Designing a minibinder for a Pseudomonadota oxidoreductase

Target oxidoreductase: MSETIAFIVRLPARHDHVRDLEQGLLEVLDAMAGEPDFVTTYLHQPPDDPDTFVLYEVWACSREHFMQHHLGKPYRQAYEAQLPQWLRAERSIEFLDLKRSYHAALAEAA

Starting binder: SNSAGEAERLAAELRRLLERMRRRGRNRDVVDTLEEMLEKAEKMPPEEAVKELKIAVLVAKMFLGEQ

Every structure and binding outcome here comes from computational prediction, not measurement.

1. True or false: with R26→W and M62→F, predicted binding falls below that of the parent, the best design so far. True, it is weaker, and both replacements are dropped. The binder's loop residue R26 forms a salt bridge with target E90, while M62 in helix 3 rests on target L71 and E80. Two stiff rings may fit poorly here, but the variant has no reliable pose, and neither can be singled out.

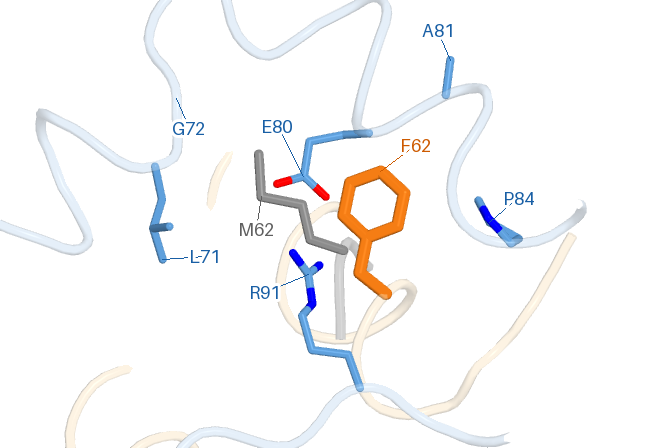
M62→F beside target L71, E80 and R91, with the old side chain gray, the new one orange and target residues blue. Only one of the repeated predictions is pictured each time, with dashes for its possible hydrogen bonds; the discussion ignores those that don't recur across predictions.

2. Should L34→Y be considered a predicted downgrade? No, an upgrade, and it becomes the parent. In helix 2, leucine touches only target M67; tyrosine keeps that contact and also packs against and hydrogen-bonds to target Q68. Binder F63 gains contact with target L71, while binder M37 and K40 stop packing on target E64. A ring with a polar tip seems to suit the neighboring greasy and polar side chains.

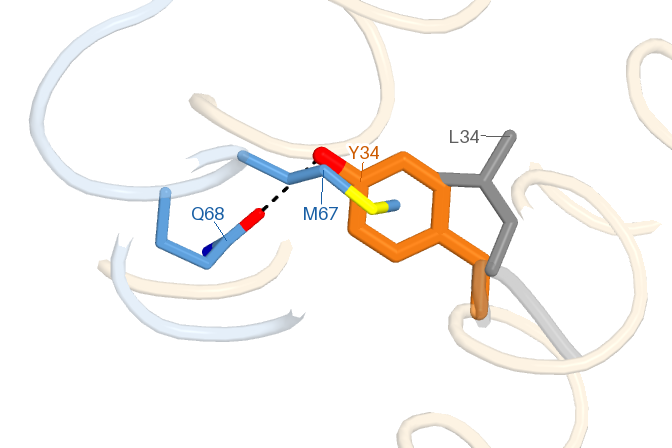
L34→Y with target M67 and Q68.

3. If Y34→W and V59→E were made, would modelled binding suffer? Yes, badly, so the parent stays. No dependable pose emerges. Tryptophan lacks tyrosine's hydroxyl for bonding to target Q68, and glutamate puts a charge where V59 in helix 3 meets hydrophobic target L71. Either could be responsible.

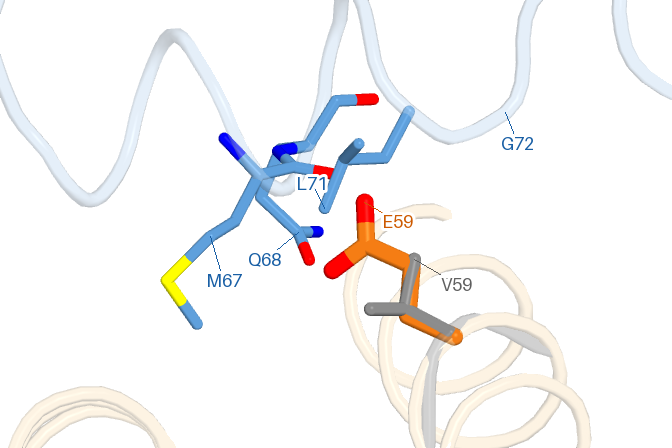
V59→E laid onto the parent's pose, near target Q68 and L71.

4. Would the F63→I variant be a stronger or a weaker candidate? Far weaker, the prediction suggests, and it is set aside. The binder's F63, in helix 3, lies against target L71, R91 and I93. Isoleucine is also hydrophobic, but probably cannot span all three, and the variant's placement is uncertain.

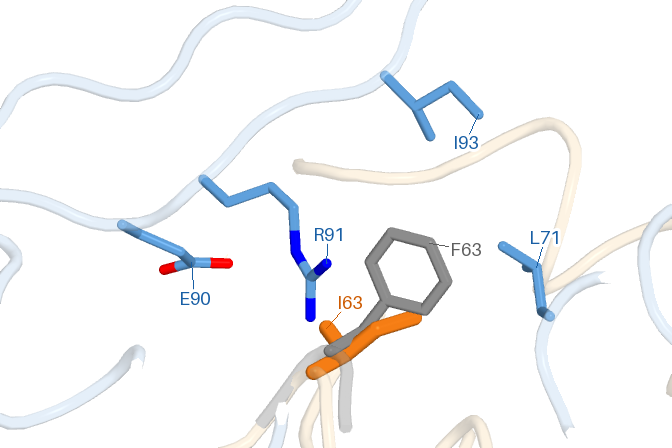
F63→I laid onto the parent's pose, among target L71, R91 and I93.

5. True or false: with D29→N and Y34→M, the binder is predicted to bind less well than the parent. True, much less well, and the pair is discarded. D29 in helix 2 packs on target F95 and forms a salt bridge with target R63. Asparagine removes that charge, while methionine gives up the hydroxyl at position 34. With no trustworthy pose, their effects cannot be separated.

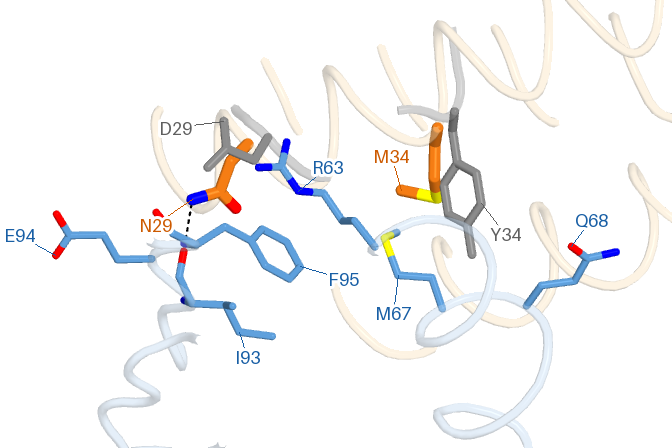
D29→N and Y34→M near target R63, M67, Q68 and F95.

6. Is F63→H a downgrade in predicted binding? Yes, a large one, so phenylalanine stays. Histidine keeps a ring but is smaller and more polar, and it yields no convincing pose. Together with the isoleucine result, this suggests that target L71, R91 and I93 need a broad, nonpolar face.

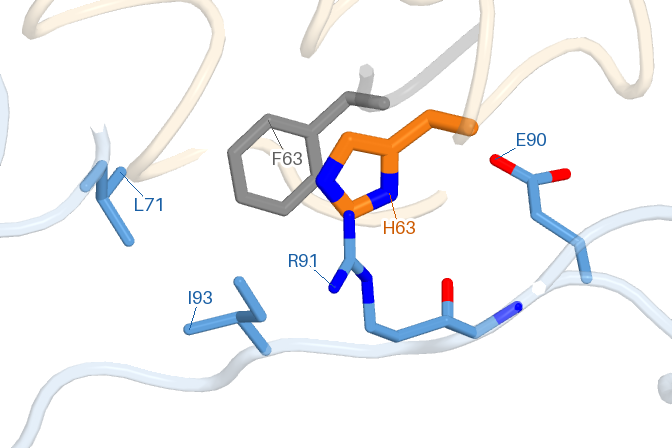
F63→H with target L71, R91 and I93.

7. If N27→E were made, would predicted binding suffer? Yes, severely, and the parent stands. From the binder's loop, N27 touches target I93 and hydrogen-bonds to its backbone. Glutamate is longer, is charged and cannot donate a hydrogen bond, so it probably suits this strand poorly. The variant finds no clear position on the target.

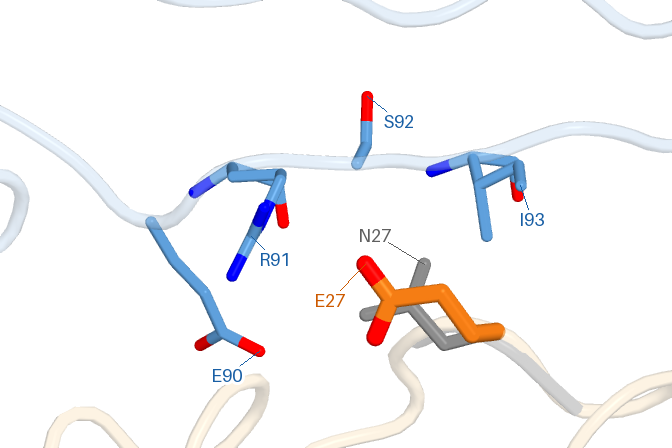
N27→E laid onto the parent's pose, beside target R91, S92 and I93.

8. Would N27→L make a stronger or a weaker candidate? Weaker, according to the model, so it is not kept. Leucine is near asparagine in size, but it only grazes target I93 and loses the backbone hydrogen bond. Both replacements at this position point to the amide as the useful feature.

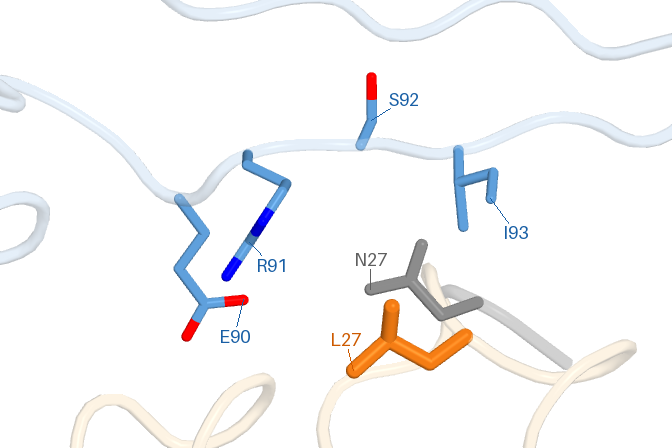
N27→L beside target R91, S92 and I93.

9. True or false: with R24→N and T33→M, expected binding drops below the parent's. True, far below, and neither is retained. R24 in helix 1 forms a salt bridge with target E90, which neutral asparagine cannot do. T33 in helix 2 nestles against target R63, E64 and M67, where methionine may be too long. No reliable pose shows which matters more.

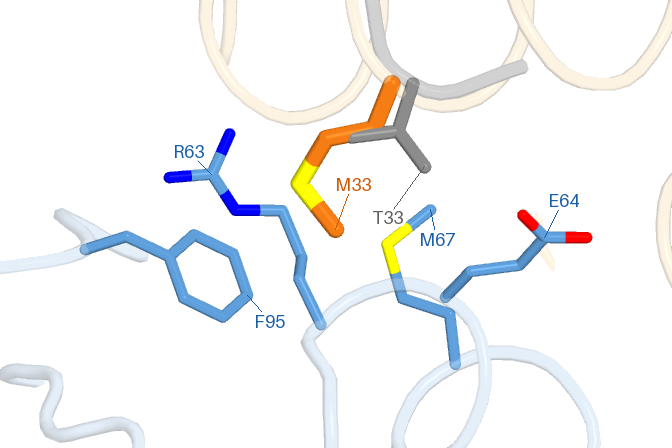
T33→M laid onto the parent's pose, against target R63, E64 and M67.

10. Should V30→W count as a predicted downgrade? Yes, a steep one, and the parent is unchanged. V30 in helix 2 rests on target M67. The variant has no credible pose, plausibly because tryptophan's double ring is too large for the space.

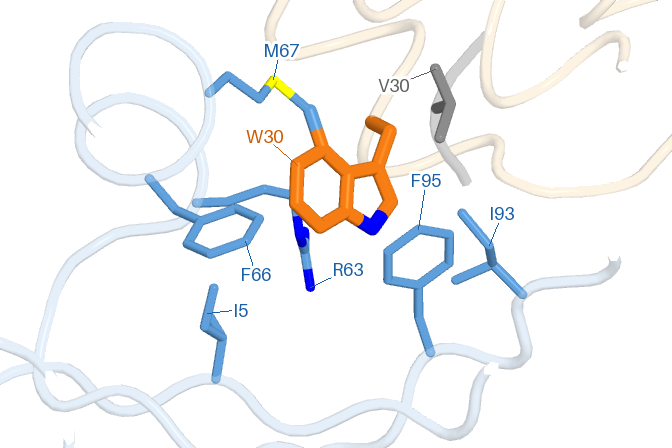
V30→W among target M67, I93 and F95.

11. If G65→I were made, would computed binding suffer? Yes, greatly, so glycine remains. G65, in the loop after helix 3, only brushes target P84, which hardly explains why the pose becomes uncertain. Glycine may permit a backbone turn that branched isoleucine resists.

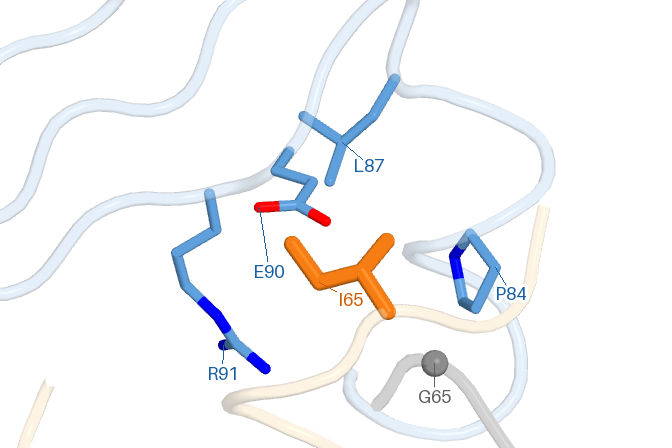
G65→I near target P84, E90 and R91.

12. Would R26→S give a stronger or a weaker candidate? Stronger, by prediction, and it becomes the parent. In the outgoing parent, R26 hydrogen-bonds to target S92. Serine bonds to target E90 instead, although binder N27 stops packing on target I93. A small hydrogen-bond donor seems to serve this loop well without a positive charge.

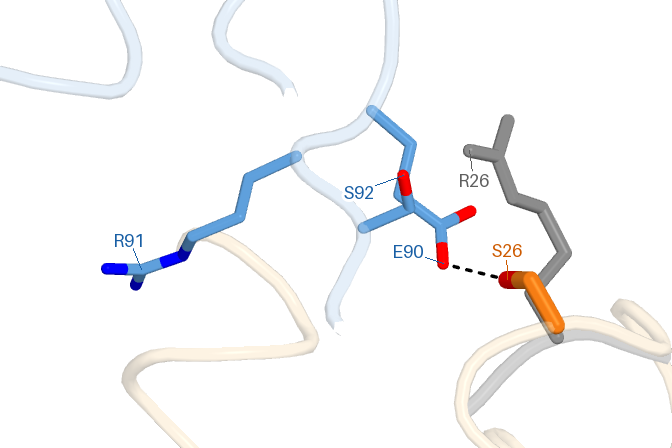
R26→S with target E90 and S92.

13. True or false: with D29→Q and I55→V, the binder is predicted to bind less well than the parent. False; modelled binding improves, and both carry forward. Q29 still packs on target F95 and bonds to its backbone, but no longer leans on target R63. In helix 3, the smaller V55 touches target Q68 just as isoleucine does. The contacts do not explain the gain, and neither replacement can take sole credit.

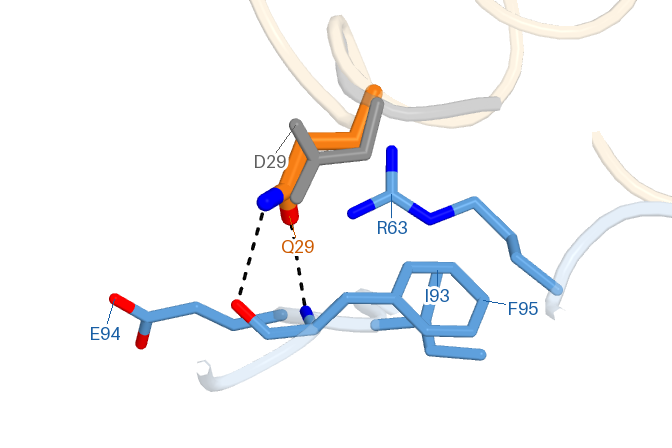
D29→Q beside target R63 and F95.

14. Does V30→I amount to a predicted downgrade? No, an upgrade, and it is the new parent. Valine reaches only target M67, whereas isoleucine also reaches target I93 and F95, and binder T33 gains a hydrogen bond to target R63. One extra carbon appears to fill a hydrophobic space that tryptophan would overfill.

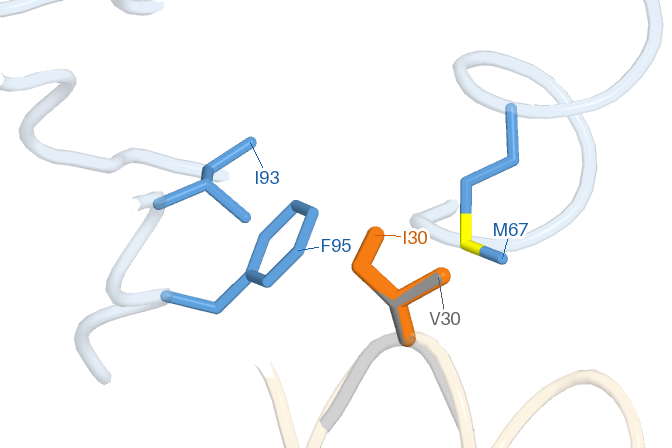
V30→I with target M67, I93 and F95.

15. If Y34→R were made, would modelled binding suffer? Yes, heavily, so tyrosine is kept. Y34 covers target M67 and Q68 and hydrogen-bonds to the latter. Arginine can also donate hydrogen bonds, but a flexible, charged chain is probably a poor partner for M67, and no dependable pose results.

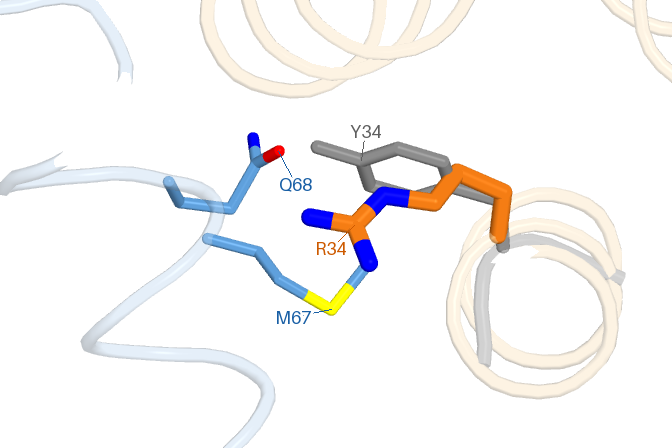
Y34→R laid onto the parent's pose, by target M67 and Q68.

16. Would M37→I be a stronger or a weaker candidate? Much weaker, the model indicates, and it is rejected. In helix 2, methionine touches target Q68; isoleucine touches target E64 as well. However, binder E36 comes near the like-charged E64, and binder S26, N27 and Q29 lose hydrogen bonds to target E90 and the backbone of R91 and F95, respectively. The branched side chain may shift the binder, trading distant bonds for local packing.

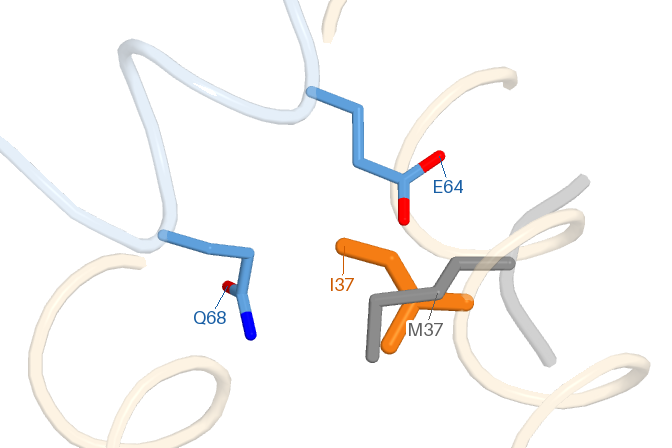
M37→I with target E64 and Q68.

17. True or false: with K51→E, predicted binding is poorer than the parent's. False; it is about the same, and the parent is retained. Neither residue at this helix 3 position makes lasting contact with the target, which probably explains why reversing the charge matters so little.

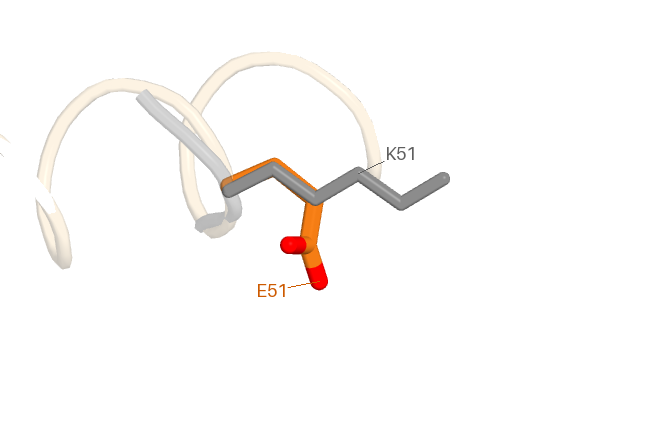
K51→E, with no target residue close enough to draw.

The best design comes from trial 14 and carries R26→S, D29→Q, V30→I, Y34 from L34→Y, and I55→V. Its interface is confidently modelled, and its predicted binding is far better than the starting binder's.

Final binder: SNSAGEAERLAAELRRLLERMRRRGSNRQIVDTYEEMLEKAEKMPPEEAVKELKVAVLVAKMFLGEQ

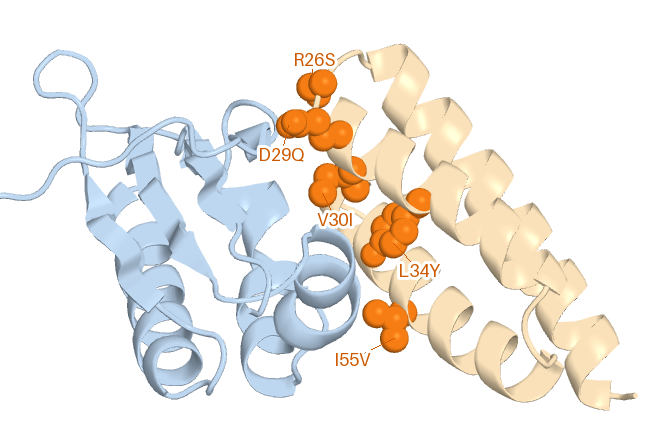
The final complex, with the target pale blue, the binder pale orange and side chains that differ from the start as orange spheres.

The predictions favor well-fitted hydrophobic side chains over target M67, L71, I93 and F95. On the binder, that means a mid-sized isoleucine at 30, tyrosine at 34, whose hydroxyl can bond to target Q68, and phenylalanine at 63. Flexible methionine is preferred to isoleucine at 37. Binder T33, V59 and M62 add packing, though none is tested alone.

Alongside this patch, the predictions favor neutral polar residues: serine at binder position 26 for target E90, and asparagine at 27 for the backbone of target R91 and I93. Binder Q29, favored together with V55, bonds to the backbone of target F95. Binder R24 and K40 supply salt bridges to target E90 and E64, although their individual worth is not established.

The models argue against great bulk at binder position 30, glutamate or leucine at 27, arginine at 34, a smaller or more polar residue at 63, and isoleucine in place of G65. Extra local packing is not favored when it costs the hydrogen bonds along the target's strand.